Mutating a minibinder against a Phaeosphaeria nodorum CFEM protein

The target was the extracellular membrane protein, CFEM domain-containing, from Phaeosphaeria nodorum.

Target sequence: MRPAHILLSLLPALFPPARALPAQDDAFRVDRLIRKAGVEDRCIDYACHSFTPAKMCSHDQREHMQYVCWDIMHGGTGGFGETDRLGKMLVDGVRREMRVLERWVRHTEL

Starting binder sequence: MSEKKKKVLEEFVKLLDETGVFSEEDKEKIKTLEPMEALDYAIEVFKKKGFSEKEAFLILHFILIHVRKEVFLNN

A model of the two together, with the target as the first chain:
């Protein structure tokens, strides 16, 4: 039995209301949603690092970035300028990371 | 060929598998592709599953950061 299924049943108060989680869905859907929550936290940290002078958010700034990241994760156009900037940074970042890996692969014998 | 390409694609697939959206056929296909083609393929799989483009890029960004860490640190 997967630990994620047990953790979900033991920690209901720590989860925000899930995005309409089906009550009868299997452990893989729960595990996927937990992974999405981890992605959200990393998004918030990235936004805080990118958009604040201190590279860290205050409590109010973190709440704002949570809405920005939630908007990204739900494909929304919530009207936040940070959503578009972060989106462009993510597109550029993904391609840059793969190009770094690609160069490492090609730089084997020269 | 190469051992480096194989290592990159295997780590990429390993982390993609943790999302739960990639079939065995998708994972095997990705292992046959060049790295940038593998990325484009993964983007399309997320979009077919209903993920927005921004969400897919967010997930992939953190996956690729982890791939780089694993490949460079274990090399």
């Amino acid at each position: 039995m997967r630990p994620a299924h047990i953790l979900l049943s033991l920690l209901p108060a720590l989860f925000p209301p899930a995005r309409a989680l089906p009550a009868q869905d299997d452990a893989f859907r729960v595990d996927r949603l937990i992974r999405k929550a981890g992605v959200e936290d990393r998004c918030i940290d990235y936004a805080c690092h990118s958009f604040t002078p201190a590279k860290m958010c205050s409590h109010d700034q973190r709440e704002h970035m949570q809405y920005v990241c939630w908007d990204i994760m739900h494909g929304g156009t919530g009207g936040f300028g940070e959503t578009d900037r972060l989106g462009k940074m993510l597109v550029d970042g993904v391609r840059r990371e793969m190009r770094v890996l690609e160069r490492w692969v090609r730089h084997t014998e020269l | 060929m190469s051992e480096k390409k194989k290592k990159v694609l295997e780590e990429f697939v390993k982390l993609l598998d943790e999302t739960g959206v990639f079939s065995e056929e998708d994972k095997e296909k990705i292992k046959t592709l060049e790295p940038m083609e593998a990325l484009d393929y993964a983007i399309e799989v997320f979009k077919k599953k209903g993920f927005s483009e921004k969400e897919a890029f967010l997930i992939l960004h953190f996956i690729l950061i982890h791939v780089r860490k694993e490949v460079f640190l274990n090399n």

All structures and binding effects described here come from computation rather than experiment.

The first candidate changed L to A at position 58, in the binder's fourth helix, where leucine rested against the target's V39, C43, I72 and L90. Predicted affinity was lower, and the starting design remained the parent sequence. Alanine only grazed target I72 and L90, and the binder shifted. The small side chain probably left this hydrophobic patch underfilled.

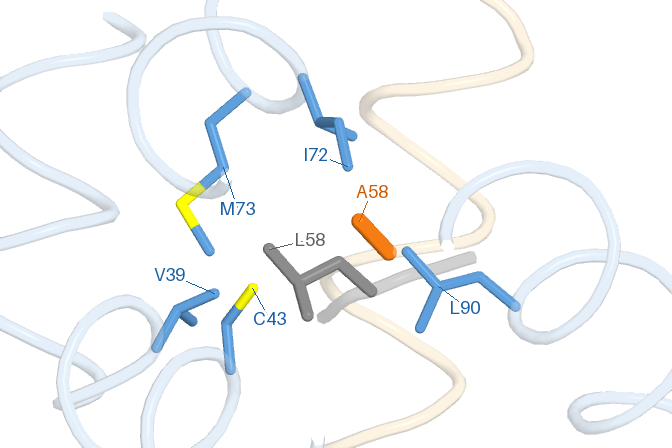
L to A at position 58 near target V39, C43, I72 and L90, with the old side chain gray, the new one orange and target residues blue. The close-ups each come from a single predicted structure, whose polar contacts are dashed; the discussion ignores those that don't recur across predictions.

On the same helix, F to Y at position 57 altered a ring lying against target L90, V91 and V94. This candidate had higher predicted affinity and became the parent sequence. Tyrosine kept those contacts and added a hydrogen bond to target R95, suggesting that its hydroxyl suited the polar edge of the patch.

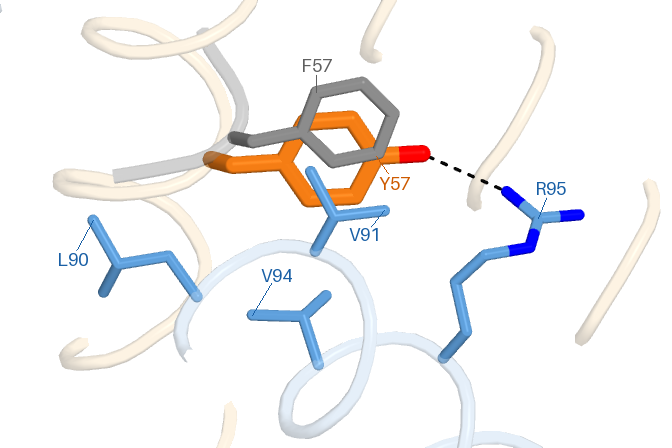
F to Y at position 57, with target L90, V91, V94 and R95.

Next came K to R at position 4 with E to D at position 55. K4, in the first helix, touched target W104, V105 and T108, while E55, in the fourth, touched target M73. Predicted affinity was much lower, and both were discarded. Arginine kept similar contacts, but aspartate lost hold of the target and the binder moved. The shorter acid may have been responsible, although neither mutation was tested alone.

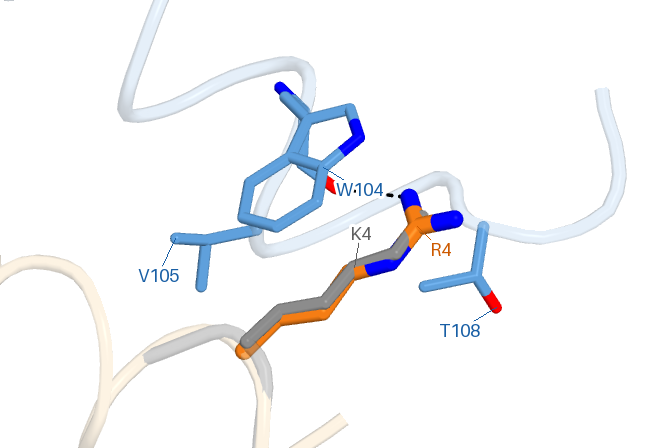
K to R at position 4, with target W104, V105 and T108 and the old binder overlaid on the new pose.

F to K at position 12 replaced a first-helix ring that contacted target M98. The result was far lower predicted affinity, so phenylalanine stayed. No reliable binding arrangement emerged. A charged side chain was probably a poor substitute for a hydrophobic ring that may also have supported the binder's fold.

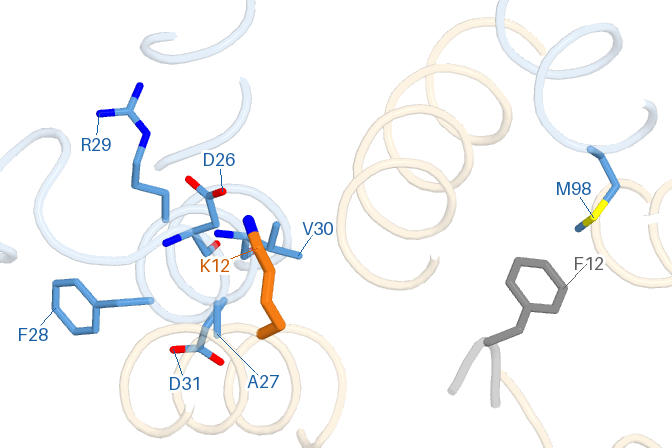
F to K at position 12, overlaid on the parent's pose, with target D26 to D31 and M98.

Another candidate tried F to H at position 12, exchanging the ring beside target M98 for a smaller, polar one. Predicted affinity was again much lower, and the mutation was dropped. The binder's placement was uncertain here too, which suggested that the position needed hydrophobic bulk as well as a ring.

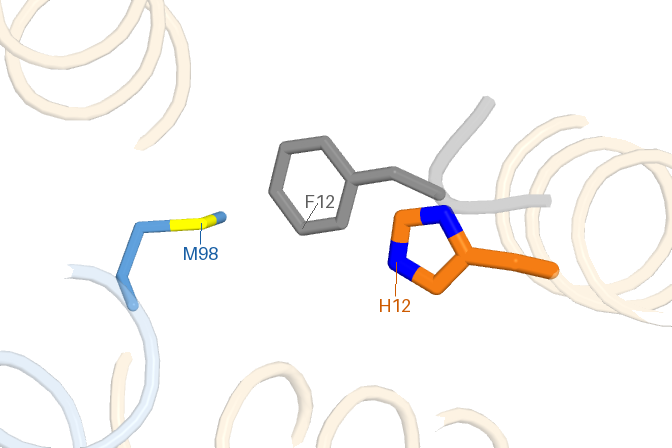
F to H at position 12, overlaid on the parent's pose, with target M98.

M to E at position 36 was paired with R to K at position 68. M36, in the third helix, lay against target R95, M98 and R99, with a backbone hydrogen bond to E102. R68, in the fourth, formed a salt bridge with target E97. The pair gave lower predicted affinity and was set aside. Lysine preserved its bridge, and glutamate made one with target R95 but sat near the like-charged E102. That repulsion, or weakened first-helix contact with target W104 and V105, may have outweighed the gain.

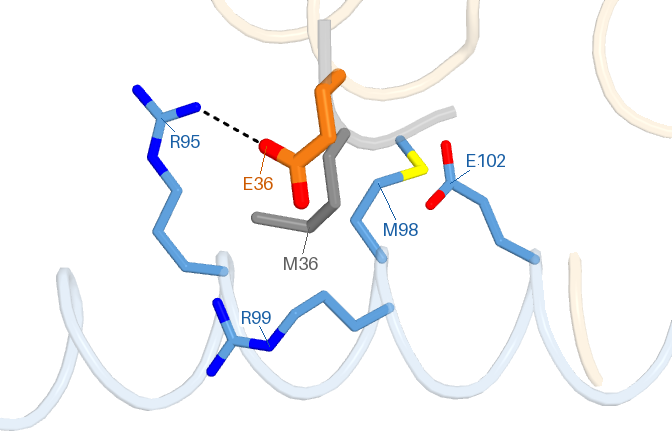
M to E at position 36, with target R95, M98, R99 and E102.

L to F at position 60 enlarged a fourth-helix residue that only brushed target V94. Predicted affinity was essentially unchanged, and leucine was retained. Phenylalanine made equally slight contact, so the extra bulk apparently found little to grip.

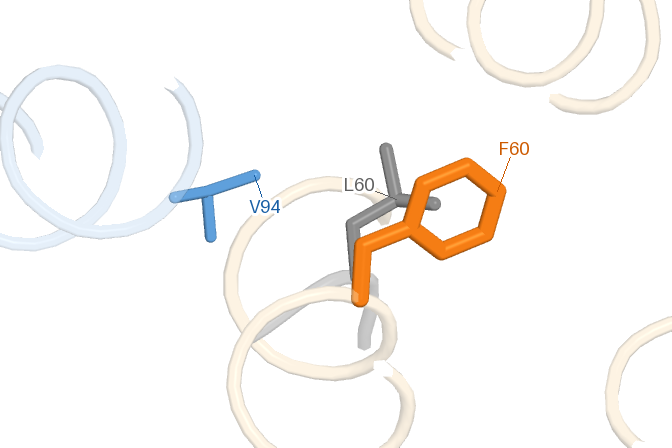
L to F at position 60, with target V94.

Further along that helix, H to Q at position 66 replaced a residue with no consistent target contact. Predicted affinity stayed about level, as did the choice of parent sequence, which kept histidine. Glutamine just reached target R42, probably too lightly to matter.

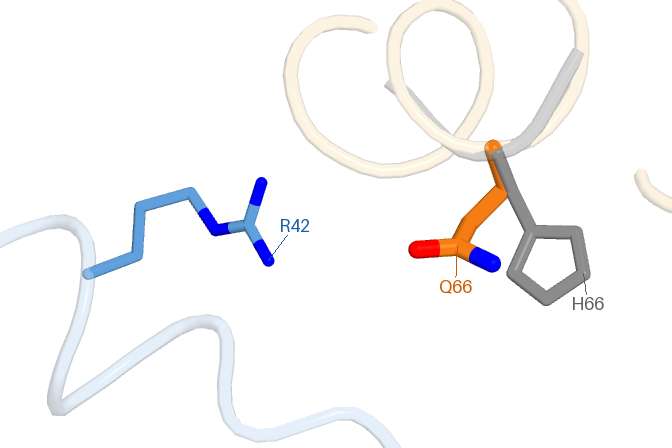
H to Q at position 66, with target R42 and the old binder overlaid on the new pose.

Two first-helix mutations followed, K to Q at position 5 and E to D at position 18. K5 touched target V105, and E18 had no regular partner. With predicted affinity much the same, neither was kept. Glutamine still met target V105, suggesting that this contact needed no charge, while aspartate only skimmed target R32 and R35.

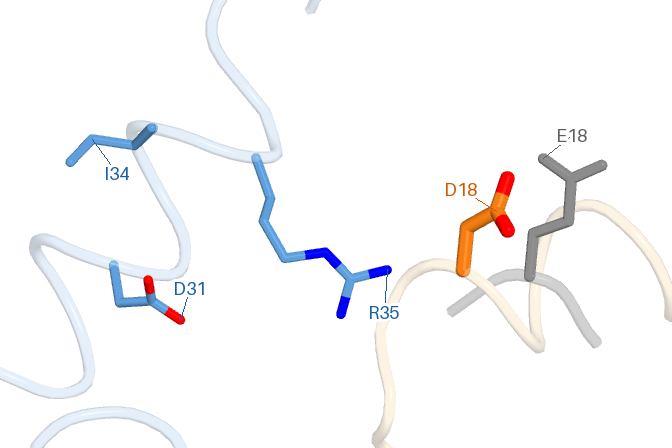
E to D at position 18, with target D31, I34 and R35.

One candidate combined F to E at position 12 with E to Q at position 34. F12 contacted target M98, while the loop residue E34 formed a salt bridge with target R106 and lay near E102. Predicted affinity was far lower, and the pair was rejected. The complex could not be modelled reliably. Losing F12 was a plausible cause, given the earlier substitutions there, but the effect of Q34 could not be separated.

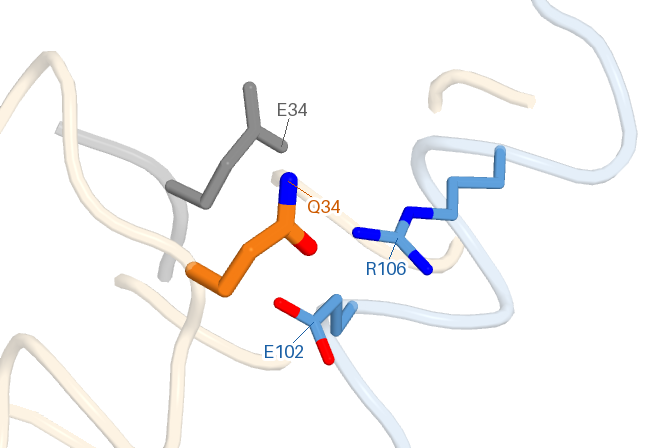
E to Q at position 34, overlaid on the parent's pose, with target E102 and R106.

F to D at position 62 put an acid in place of a fourth-helix ring touching target L33. Predicted affinity came out higher, and D62 joined Y57 in the parent sequence. Aspartate still touched target L33 and formed a salt bridge with R42. The binder also shifted, bringing its I59 against target V39 and its H61 against target V94. Charge pairing and the new fit probably both helped.

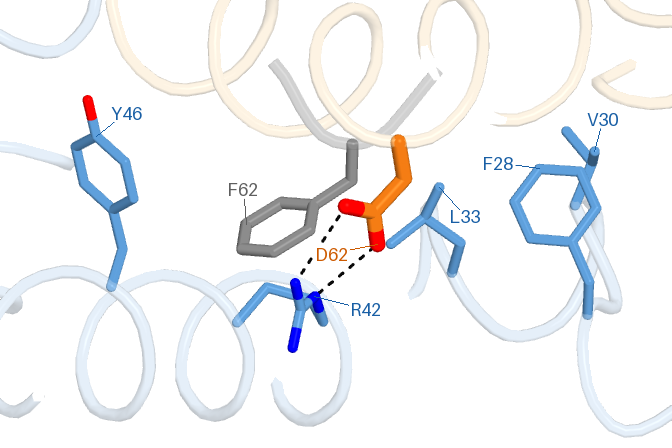
F to D at position 62, with target F28, V30, L33, R42 and Y46.

A helical turn away, I to T at position 65 changed a residue resting on target E97. There was no clear difference in predicted affinity, so isoleucine stayed. Threonine made only faint contact with that glutamate, implying that the original packing contributed little.

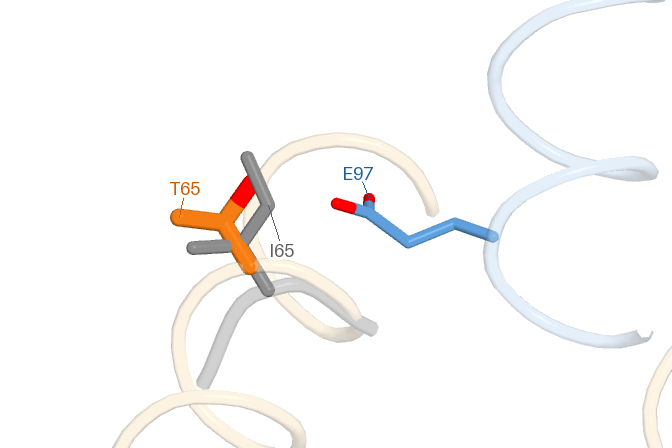
I to T at position 65, with target E97.

L to E at position 15 was then tested with E to D at position 55. L15, in the first helix, now touched target F28, and E55 touched target V39 and M73. This candidate was discarded for its much lower predicted affinity. E15 made no lasting contact, D55 retained only target M73, and the binder shifted. Both mutations plausibly weakened hydrophobic packing, but their shares were unknown.

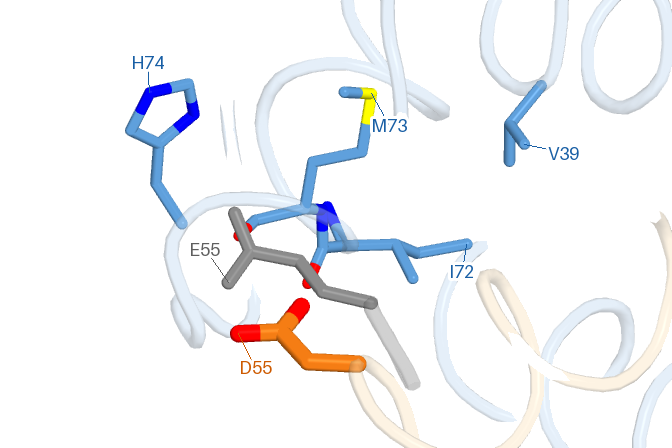
E to D at position 55, with target V39, I72, M73 and H74.

D to K at position 17 accompanied H to F at position 61. D17, in the first helix, had no steady partner on the target, while H61, in the fourth, touched target Y46 and V94. Predicted affinity was higher, and both entered the parent sequence. K17 still made no steady contact, but F61 lay against target Y46, L90, G93, V94 and E97, and the binder's D62 gained a hydrogen bond to Y46. Fuller packing by the nonpolar ring was the likelier explanation, though no candidate isolated it.

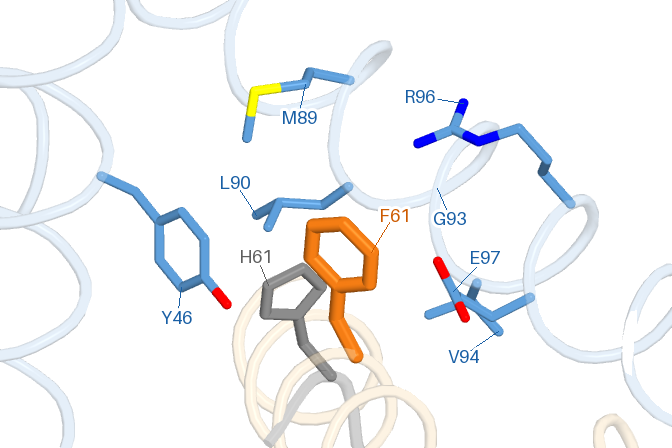
H to F at position 61, with target Y46, L90, G93, V94 and E97.

Near the end of the fourth helix, F to I at position 72 replaced a ring contacting target V100 and W104. Predicted affinity held steady, and the mutation was not adopted. Isoleucine met target L101 and W104, so either hydrophobic shape seemed adequate.

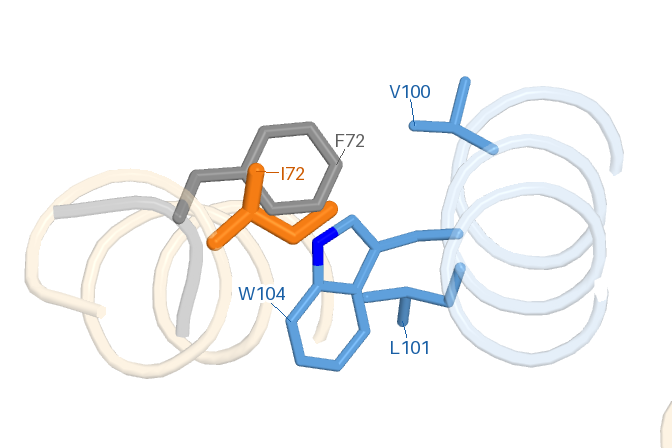
F to I at position 72, with target V100, L101 and W104.

M to R at position 36 changed the methionine now lying against target M98 and R99. Predicted affinity was much lower, so methionine remained. Arginine only grazed target E102, and binder contacts with target L101 and W104 were lost elsewhere. Together with the glutamate candidate, this suggested that a neutral, hydrophobic chain suited this surface better than either charge.

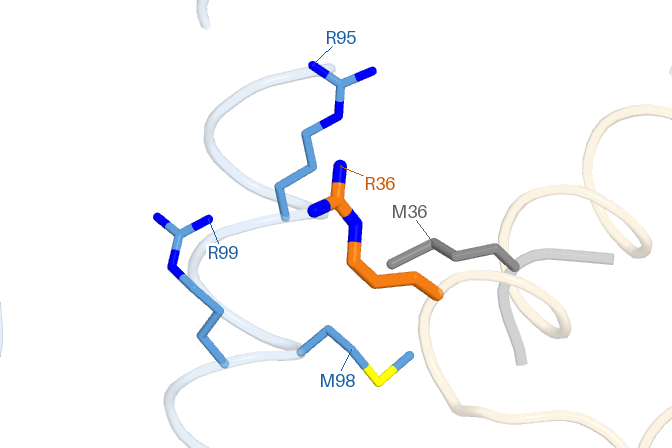
M to R at position 36, with target R95, M98 and R99.

H to Y at position 66 was combined with R to F at position 68. H66 now touched target F28, and R68 formed its salt bridge with target E97. The combination had far lower predicted affinity and was not kept. The binder moved, and neither new ring made steady contact. Losing the bridge may have mattered, but the mutations were not tested separately.

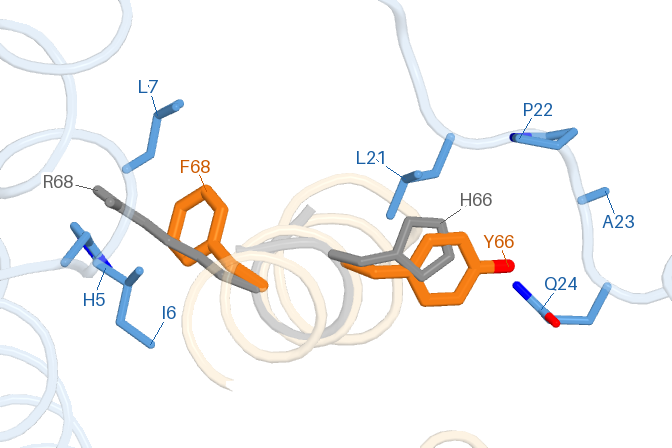
H to Y at position 66 and R to F at position 68, with target H5 to L7 and L21 to Q24 and the old binder overlaid on the new pose.

The best design carried D to K at position 17, F to Y at 57, H to F at 61 and F to D at 62. Its predicted affinity was far higher than the starting design's, and its interface was modelled with confidence.

Final binder sequence: MSEKKKKVLEEFVKLLKETGVFSEEDKEKIKTLEPMEALDYAIEVFKKKGFSEKEAYLILFDILIHVRKEVFLNN

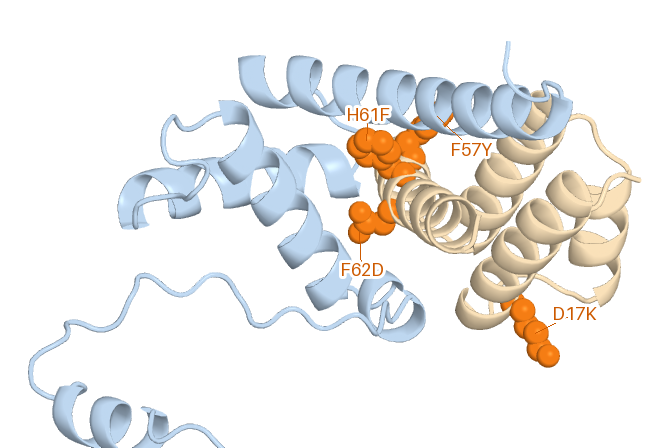
The final complex, with the target pale blue, the binder pale orange and the mutated side chains as orange spheres.

The predictions favored an interface centered on the binder's fourth helix, with large, mostly hydrophobic side chains at 57, 58 and 61 covering the target surface around Y46, L90 and V94. Tyrosine suited 57, although its hydrogen bond to target R95 did not persist in the final model. Leucine suited 58, and phenylalanine probably suited 61. Alongside them, the favored design placed an acid at 62 against target R42 and a positive charge at 68 against target E97.

On the flanks, the predictions favored keeping binder M36 against target M98 and R99, and retaining binder F12 even though its M98 contact had disappeared. Binder positions 5, 18, 60, 65 and 72 tolerated the substitutions tried. The changes to avoid were alanine at 58, polar or charged residues at 12, and arginine at 36. On the weaker evidence of paired mutations, the predictions also argued against acids at 15 or 36, a shorter acid at 55, and aromatic replacements at 66 and 68.